Picture a surface where grease and charge sit side by side. Leucines and isoleucines ask to be covered by something nonpolar, while lysines, arginines and acids stand among them, each expecting an opposite charge. A binder here has to bury the first kind without stranding the second. How do you do both with one antibody?

The target is an archaeal exosome protein, or perhaps one domain of it; the exosome is a complex that degrades RNA. The binder is an antibody Fv, with two chains, VH and VL. The structures are predicted, and the binding outcomes are computed from them, not measured. Whether any of these designs really binds is unknown.

Target sequence: MGVHHLTWRVTASGLEDEILIARAISELIGSDELVEIEKTTSYYGSPIHLINATTKKNKLAIKSLAKLGNTNLDILISSLDERLDENNTLHFRIGLDELIRGDIVIVSSKDKSVKGQTKLEVYPGQSPMEEARSILKQAKVDIV

Starting design, VH then VL: VH: QVQLVQSGAELKKPGASVKLSCKASGYTFTSDFISWVKQATGQGLEWIGEILVASGYQYYNEKFKGRATLTADKSTSTAYMELRSLRSEDSAVYFCARVWLFKSMDIWGTGTTVTVSS VL: DIQMTQSPSSLSASVGDRVTITCKASDHSSDNVAWYQQKPGQAPRLLISGTSKLETGVPSRFSGSGTGKDYTLTISSLQPEDFATYYCQQSNGGQRTFGGGTKVEIK

In silico complex, binder last:
Amino acid sequence: MGVHHLTWRVTASGLEDEILIARAISELIGSDELVEIEKTTSYYGSPIHLINATTKKNKLAIKSLAKLGNTNLDILISSLDERLDENNTLHFRIGLDELIRGDIVIVSSKDKSVKGQTKLEVYPGQSPMEEARSILKQAKVDIV
Amino acid sequence: QVQLVQSGAELKKPGASVKLSCKASGYTFTSDFISWVKQATGQGLEWIGEILVASGYQYYNEKFKGRATLTADKSTSTAYMELRSLRSEDSAVYFCARVWLFKSMDIWGTGTTVTVSS
Amino acid sequence: DIQMTQSPSSLSASVGDRVTITCKASDHSSDNVAWYQQKPGQAPRLLISGTSKLETGVPSRFSGSGTGKDYTLTISSLQPEDFATYYCQQSNGGQRTFGGGTKVEIK
């Protein structure tokens, strides 16, 4: 039972401050060493930064999910059927501007958001929905 | 080599304002924050706020929000902290510190002593 | 708001002793905990960032670790220059919080 991996990802345009965003992502994942910043160009040639952090450590992943807080975790729990895909990956987004200001808000818009993905370890005979619910409830209890 | 040089001691009366400076030398303001920390005599460290020099984006400890103002001037490599409506409990040493990239405060100024007395 | 409760507030030790200082976060913080050393009349000096990363020029007798909400600074064999006050610091949501400090005194 657990998290296979957790990823936080954002694409920052040339108008956004990649250092502010990278700091926010490091606080989300719980380690600045896991943060990768890649400068590249968009399909249309504009400069962008890809900011990404991933952990395969179950404890760190649960700690990262706990940073969402009880209200947001309840939102995820109540909407699992919309967020859990056929590959046992839980999908959600938080507002980027809110995050930089120190607030964590679940959002539905892809614009100005940070993408969160949690791949679950689901063994044969287990319900993916129940495993997802269990992981999010574990994040609410914040026990480790 | 890399240094943060802070302005000299200040003696102020209650109700006045003070503006402290923190001049960077030996490096160019790029992706760093300048953070400000208060230490009253015999007390611990208290974070006031910080400013991302490149963009001017500011974070404040709620305790100081509304009384403290952080600014930076890239052309002179100088950061400033203004503290208004001074009271006796504002008497302290005030440090500036560099936060390199998104890490910790790796370079500290020597501190500026502010004394508020009637 | 995340608070850092640092213990002990002071301790007495002899040269050669192993010293352990603990900070407890009031909520889950990131593993971006830092440790600073401060001597009287001086500015703080960064020892450890990222919970366990030893800063350049800091002796290897210093180490940091974290488990749950508990973070620890360890000095494996205390030296005369290590008598100072030590502070932990965490950051979260654009805010920084210092622990109350631990004064390490000569026994």

Residues are numbered sequentially along each chain, not by an antibody scheme. At the start, VH Phe33, Leu52, Tyr57 and Tyr59 gather around target Leu20, and VH Glu50 pairs with target Arg23. VL lies along target Glu27, Lys63 and Asp142. Each round is judged against the working design, the best so far.

## Round 1: CDR-H3 and CDR-L1

The substitutions are VH Leu101Phe + VH Phe102Arg + VL Asp27Asn. VH Phe102 packs against target Ala22, Arg23, Asp32 and Val35. VH Leu101 only grazes target Ile19, and VL Asp27 has no lasting contact.

Logged against the working design, the prediction reads: worse, by a wide margin. The working design stands. The model no longer places these residues with confidence, so there are no new contacts to read. One plausible factor is charge, since Arg102 would bring a positive group towards target Arg23.

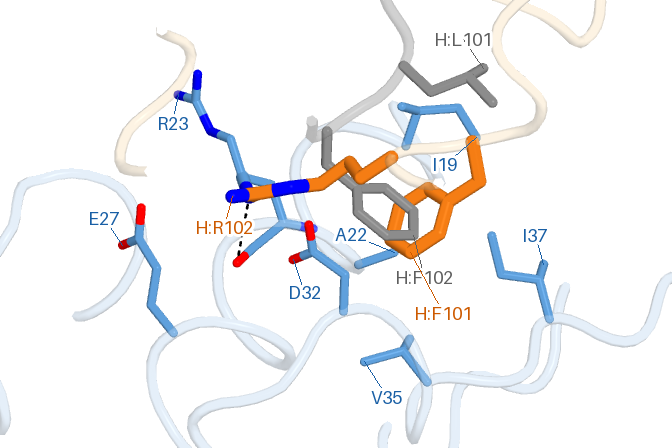
VH Phe102Arg and Leu101Phe near target Ala22, Arg23 and Asp32, with the old side chains gray, the new ones orange and the target's residues blue. The close-ups each come from a single predicted structure, whose polar contacts are dashed; the text follows the consensus of the predictions, so the two can differ.

## Round 2: CDR-H3 and CDR-L3

Now VH Lys103Arg + VL Gln95Arg. VH Lys103 comes close to target Asp32 without settling there, and VL Gln95 has no steady partner.

The predicted outcome for binding is an improvement, and both substitutions carry forward. VH Arg103 now forms a salt bridge with target Asp32, and the VL Arg95 side chain hydrogen-bonds to the backbone of target Arg101. Opposite charges meeting at Asp32 probably help, though the two changes are not separated.

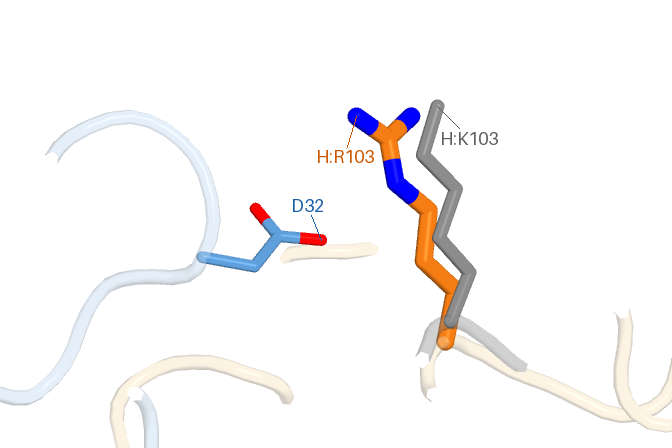
VH Lys103Arg beside target Asp32.

## Round 3: CDR-H2 and CDR-L3

This round brings VH Leu52Phe + VL Asn92Phe + VL Gly94Tyr. VH Leu52 packs on target Leu20. VL Asn92 brushes target Glu27, and VL Gly94 brushes both Arg23 and Glu27.

Here's my read on the prediction: probably a loss in affinity, and a large one. The working design is unchanged. The new side chains have no reliable placement, so the contacts cannot explain the result. Three bulkier residues arriving together may simply crowd the interface.

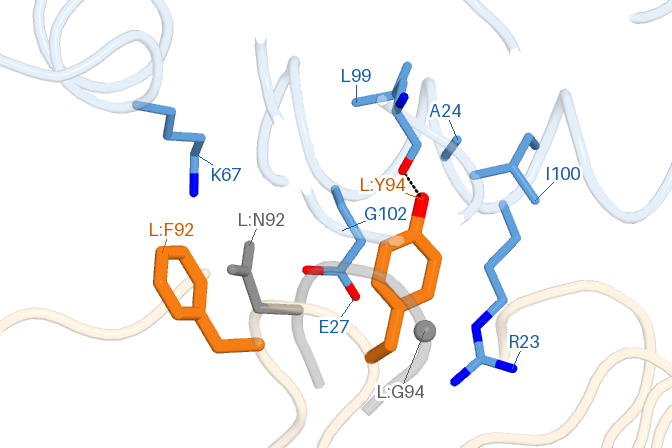
VL Asn92Phe and Gly94Tyr near target Arg23, Glu27, Lys67 and Ile100.

## Round 4: two positions in CDR-H2

The pair is VH Ser55Asn + VH Tyr59Asp. VH Ser55 hydrogen-bonds to target Asp17. VH Tyr59 packs on target Leu20, and its side chain hydrogen-bonds to the backbone of Ile100.

In this variant, predicted recognition of the target is far poorer, and the working design stays. Asn55 keeps the bond to Asp17, but Asp59 holds nothing steadily. The pose shifts, and VH Leu52 loses target Leu20. A small, charged aspartate is probably a poor stand-in for an aromatic ring beside leucine.

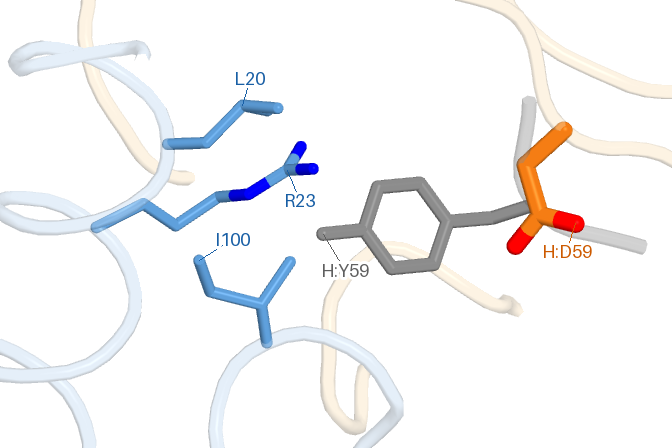
VH Tyr59Asp near target Leu20, Arg23 and Ile100.

## Round 5: CDR-H1, CDR-H2 and CDR-L3

Next, VH Phe33Leu + VH Leu52Gln + VL Gly94Arg. VH Phe33 packs on target Ile19, Leu20 and Arg23, and VH Leu52 packs on Leu20. VL Gly94 only skims Arg23 and Glu27.

The modelled complex suggests that this set loosens binding to the target considerably. Nothing is carried forward. The model gives no trustworthy position for the new residues. One likely contribution is polarity: glutamine is a weaker match than leucine for a nonpolar neighbor.

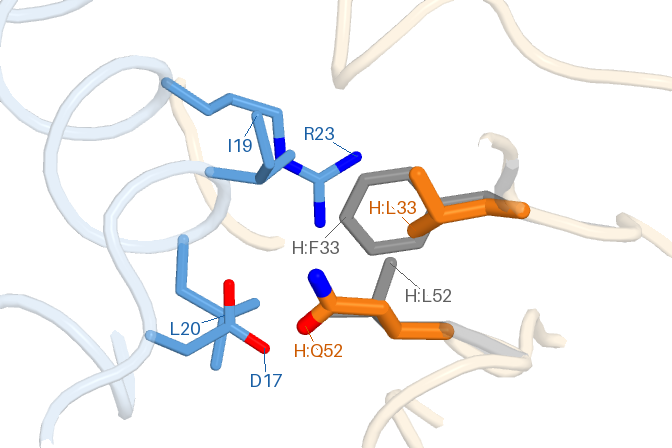
VH Phe33Leu and Leu52Gln near target Asp17, Ile19, Leu20 and Arg23, with the variant laid onto the earlier design's pose.

## Round 6: CDR-H3 and CDR-L1

Here we have VH Phe102Leu + VL Ser30Gly + VL Asn32Gly. VH Phe102 lies against target Ala22, Arg23, Ser26 and Asp32. VL Ser30 packs on target Glu27, while VL Asn32 has no firm contact.

Against the working design, the computed verdict is: worse. The earlier design remains in place. Leu102 still reaches Ala22 and Arg23 and adds Val35, but the pose moves, and VH Ser55 loses its hydrogen bond to target Asp17. The smaller side chains probably fill the interface less well.

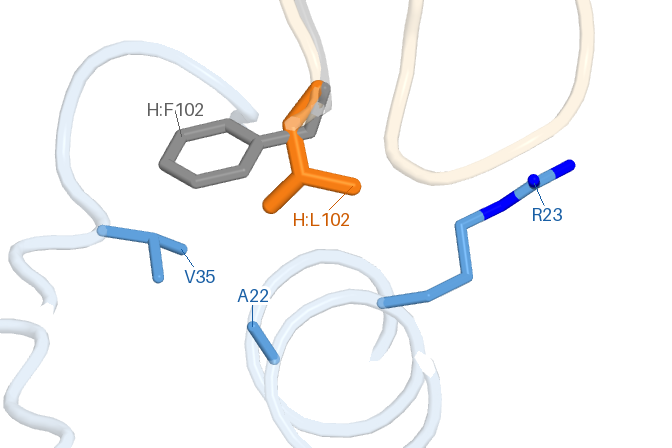
VH Phe102Leu near target Ala22, Arg23 and Val35, with the old binder laid onto the new pose.

## Round 7: CDR-H2 and CDR-L3

The substitutions are VH Leu52Phe + VL Asn92Phe + VL Gly93Leu. VH Leu52 packs on target Leu20, VL Asn92 barely meets Glu27, and the VL Gly93 backbone hydrogen-bonds to Glu27.

The outcome for predicted binding is an improvement, and all three carry forward. VH Phe52 now covers target Asp17, Ile19 and Leu20. VL Phe92 reaches Glu27, Lys67 and Ile104. VL Leu93 packs on Ala24, Leu99, Gly102 and Ile104 and keeps the backbone bond. Larger nonpolar side chains probably suit these greasy patches. Round 3 shares the first two substitutions and the same working design, so the contrast lies in the third: Tyr94 there, Leu93 here.

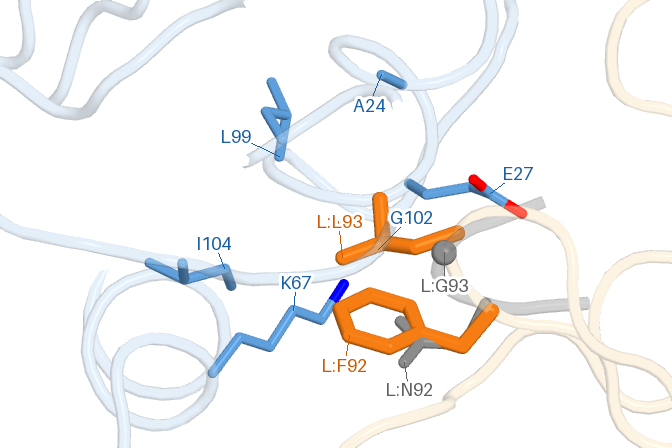
VL Asn92Phe and Gly93Leu near target Ala24, Glu27, Leu99 and Ile104.

## Round 8: CDR-H1, CDR-H2 and CDR-L1

Consider VH Ser31Tyr + VH Ser55Pro + VL Asp31Glu. VH Ser31 touches target Ile19 lightly, VH Ser55 hydrogen-bonds to Asp17, and VL Asp31 forms a salt bridge with Lys67.

My read of the prediction: probably a loss in affinity, again large. The working design holds. VH Tyr31 does pack on Ile19, but Pro55 merely skirts Asp17, and VL Glu31 rests on target Gly30 without the salt bridge. Proline's side chain cannot hydrogen-bond as serine's does, which may be part of the cost.

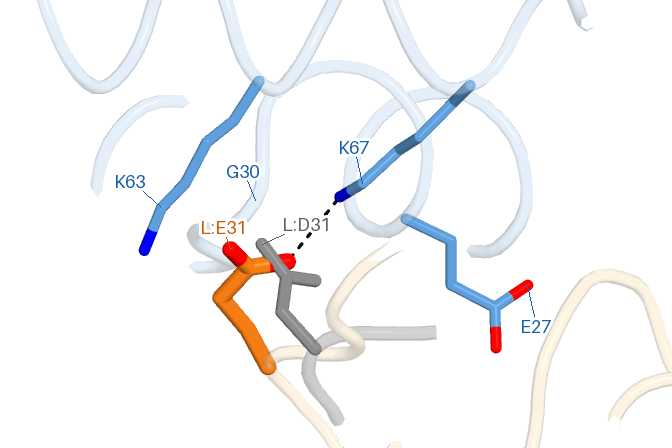
VL Asp31Glu near target Glu27, Gly30, Lys63 and Lys67.

## Round 9: CDR-H2, CDR-L2 and CDR-L3

Now VH Tyr57Leu + VL Lys53Trp + VL Arg95Asn. VH Tyr57 packs on target Leu20 and Ile100, VL Lys53 forms salt bridges with Asp32 and Glu33, and VL Arg95 scarcely meets Arg101.

With these changes, recognition of the target is predicted to be much poorer, and none is kept. The binder takes a different pose. VH Leu57 only glances off Asp17 and Leu20, VL Trp53 packs on Ile143, and VL Asn95 finds nothing steady. Tryptophan has no positive charge to answer the two acids, a likely part of the loss.

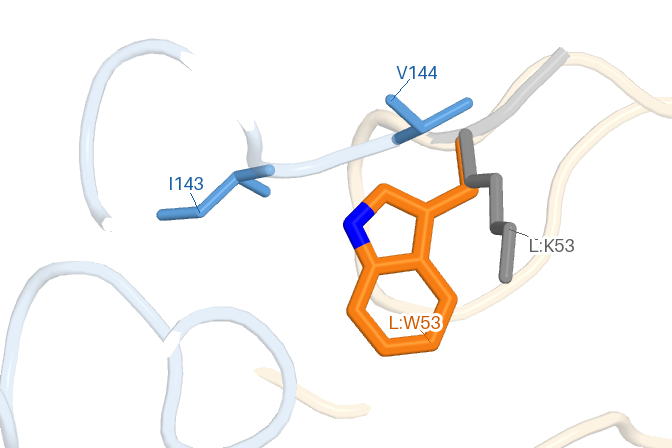
VL Lys53Trp near target Ile143 and Val144, with the old binder laid onto the new pose.

## Round 10: CDR-H3 and CDR-L3

The pair is VH Phe102Tyr + VL Gly94Tyr. VH Phe102 packs on target Ala22, Arg23 and Asp32, and VL Gly94 makes only slight contact with Arg23 and Glu27.

The modelled complex suggests that the pair does not change binding to the target. The working design continues without it. VH Tyr102 keeps its neighbors and adds Ile19 and Val35. VL Tyr94 packs on Leu20, Arg23, Ala24 and Ile100, and its side chain hydrogen-bonds to the backbone of Leu20. Meanwhile VL Leu93 loses Ala24 and Leu99, so gains and losses may roughly cancel.

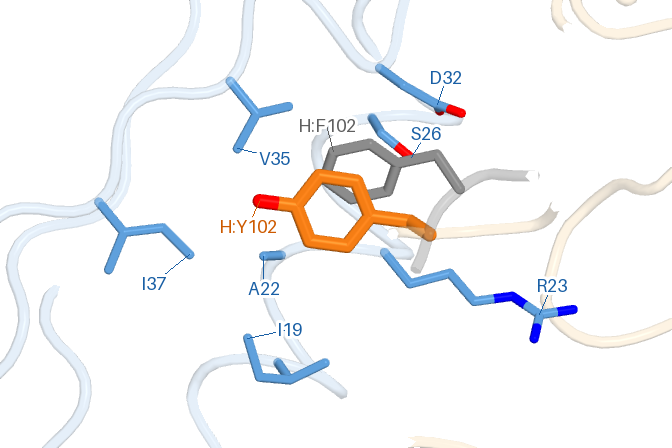
VH Phe102Tyr near target Ile19, Ala22, Arg23, Asp32 and Val35.

## Round 11: CDR-H2 and CDR-L1

This set is VH Glu50Asp + VH Tyr59Ile + VL Asp31Leu. VH Glu50 has a salt bridge with target Arg23. VH Tyr59 packs on Leu20 and hydrogen-bonds to the backbone of Ile100. VL Asp31 pairs with Lys67.

Set beside the working design, the prediction is: far worse. No substitution is retained. The interface cannot be placed reliably, so its contacts say little. Leucine at VL 31 does remove the negative charge that faced a lysine, a plausible penalty.

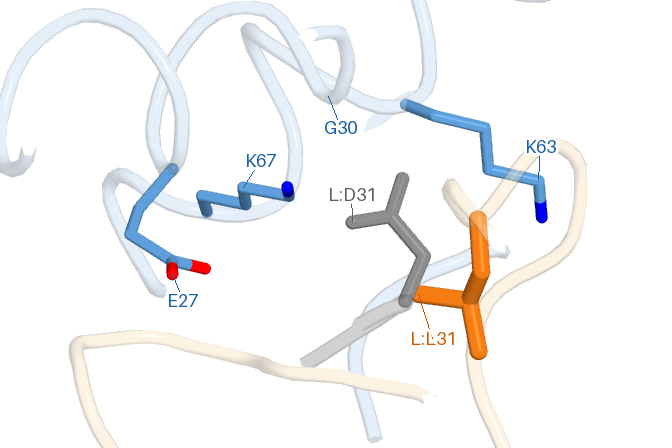
VL Asp31Leu near target Glu27, Gly30, Lys63 and Lys67.

## Round 12: CDR-H2 and CDR-L3

Next come VH Phe52Tyr + VL Leu93Gln + VL Gly94Arg. VH Phe52 packs on target Asp17, Ile19 and Leu20. VL Leu93 covers Ala24, Leu99, Gly102 and Ile104, and VL Gly94 sits loosely by Arg23 and Glu27.

The predicted outcome for binding is a steep decline, and the working design is untouched. VH Tyr52 keeps all its contacts, and the VL Arg94 side chain hydrogen-bonds to the backbone of target Arg101. VL Gln93, though, retains only faint contacts. Its polar side chain is probably a poor match for that nonpolar surface.

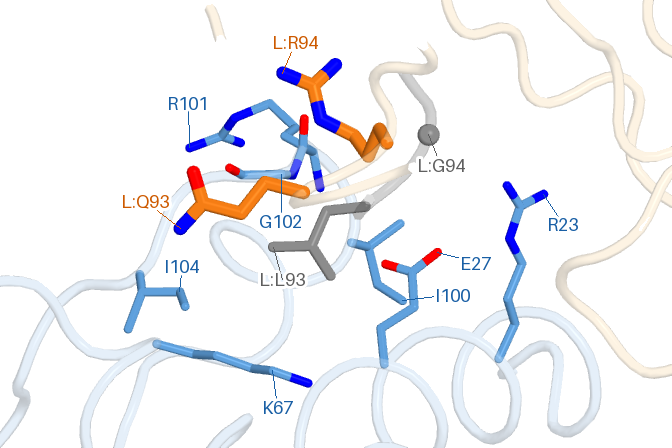
VL Leu93Gln and Gly94Arg near target Arg23, Glu27, Arg101 and Ile104.

## Round 13: CDR-H3 and CDR-L1

The substitutions are VH Phe102Tyr + VH Ser104Arg + VL His28Ile. VH Phe102 packs on target Ala22, Arg23 and Asp32, and VH Ser104 has no firm contact. VL His28 packs on Asp142 and Ile143 and hydrogen-bonds to their backbone.

Here's my read: probably a gain in affinity, as predicted. All three join the working design. VH Tyr102 keeps its packing, and its backbone hydrogen-bonds to Arg23. VH Arg104 still touches nothing steadily. VL Ile28 packs on Lys63 and Ile143, a sensible nonpolar match, but the gain cannot be assigned to any one change.

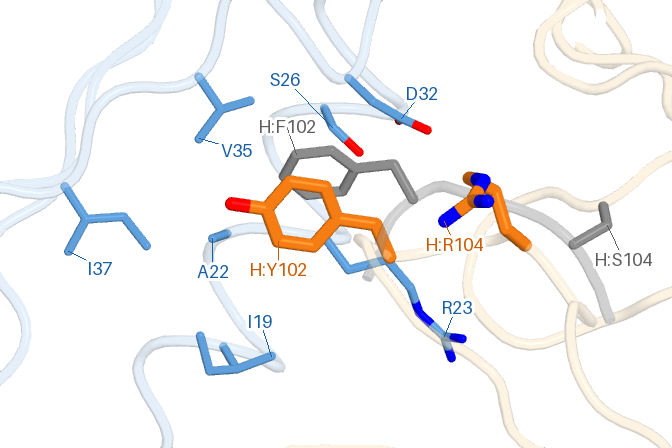
VH Phe102Tyr and Ser104Arg near target Ala22, Arg23, Ser26 and Asp32.

## Round 14: CDR-H1, CDR-H2 and CDR-H3

Here are VH Phe33Ile + VH Phe52Ile + VH Tyr102Arg. VH Phe33 packs on target Leu20 and Arg23, VH Phe52 on Asp17, Ile19 and Leu20, and VH Tyr102 on Ala22, Arg23 and Asp32.

In this variant, recognition of the target is predicted to be far poorer, so the working design is kept. The model is unsure where the new residues go. Three aromatic rings disappear at once, which probably strips away much of the packing.

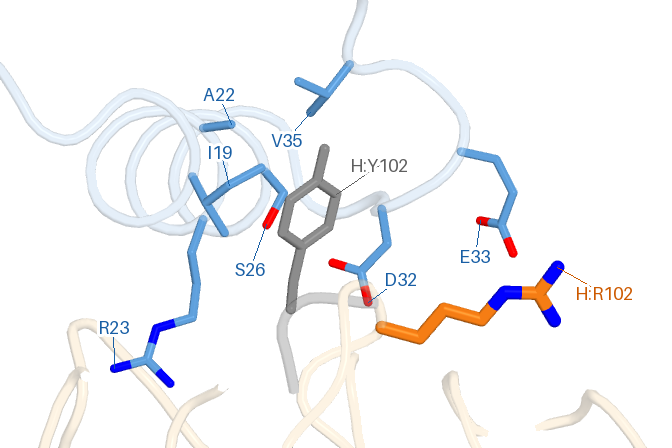
VH Tyr102Arg near target Ala22, Arg23, Asp32 and Glu33, with the variant laid onto the earlier design's pose.

## The design that stands

The overall best is the working design from Round 13, predicted to bind far better than the start. It carries VH Leu52Phe + Phe102Tyr + Lys103Arg + Ser104Arg and VL His28Ile + Asn92Phe + Gly93Leu + Gln95Arg.

Final design, VH then VL: VH: QVQLVQSGAELKKPGASVKLSCKASGYTFTSDFISWVKQATGQGLEWIGEIFVASGYQYYNEKFKGRATLTADKSTSTAYMELRSLRSEDSAVYFCARVWLYRRMDIWGTGTTVTVSS VL: DIQMTQSPSSLSASVGDRVTITCKASDISSDNVAWYQQKPGQAPRLLISGTSKLETGVPSRFSGSGTGKDYTLTISSLQPEDFATYYCQQSFLGRRTFGGGTKVEIK

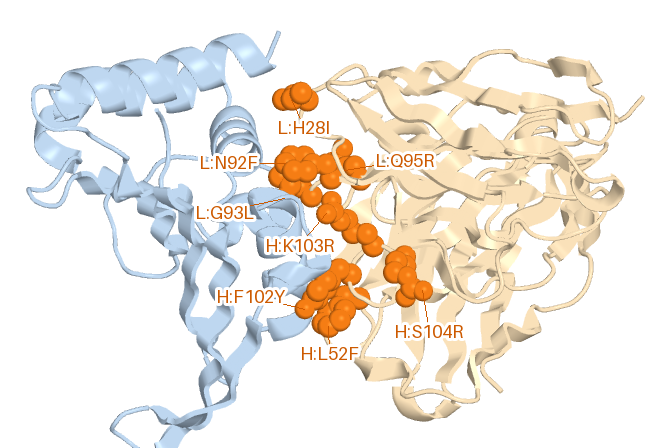
The whole final complex, with the target pale blue, the binder pale orange and the side chains that differ from the start shown as orange spheres.

## What this target wants from a binder

Around target Leu20, the predictions favor large, mostly aromatic side chains: VH Phe33, Phe52, Tyr57 and Tyr59. Every round that replaced Phe33, Tyr57 or Tyr59 fell far behind, always with other changes present. At VH 52, Phe arrived in a winning set, while Gln, Ile and Tyr appeared only in losing ones.

At VH 102, beside target Arg23, they favor an aromatic residue. Leu came with a loss, and Arg with a large loss twice.

Charges should meet their opposites: VH Glu50 with target Arg23, VH Arg103 with Asp32, VL Asp31 with Lys67, and VL Lys53 with Glu33. Changes at VH 50, VL 31 and VL 53 came only in losing sets.

On the VL side, Phe92 and Leu93 suit the nonpolar patch near target Ile104. VL Gly94 is best left alone: Arg appeared in two losing sets, and Tyr in one losing and one neutral. VH Ser55 is also worth keeping for its bond to target Asp17, although Asn kept that bond in a losing round. Since substitutions always came in groups, treat these as leanings, not proofs.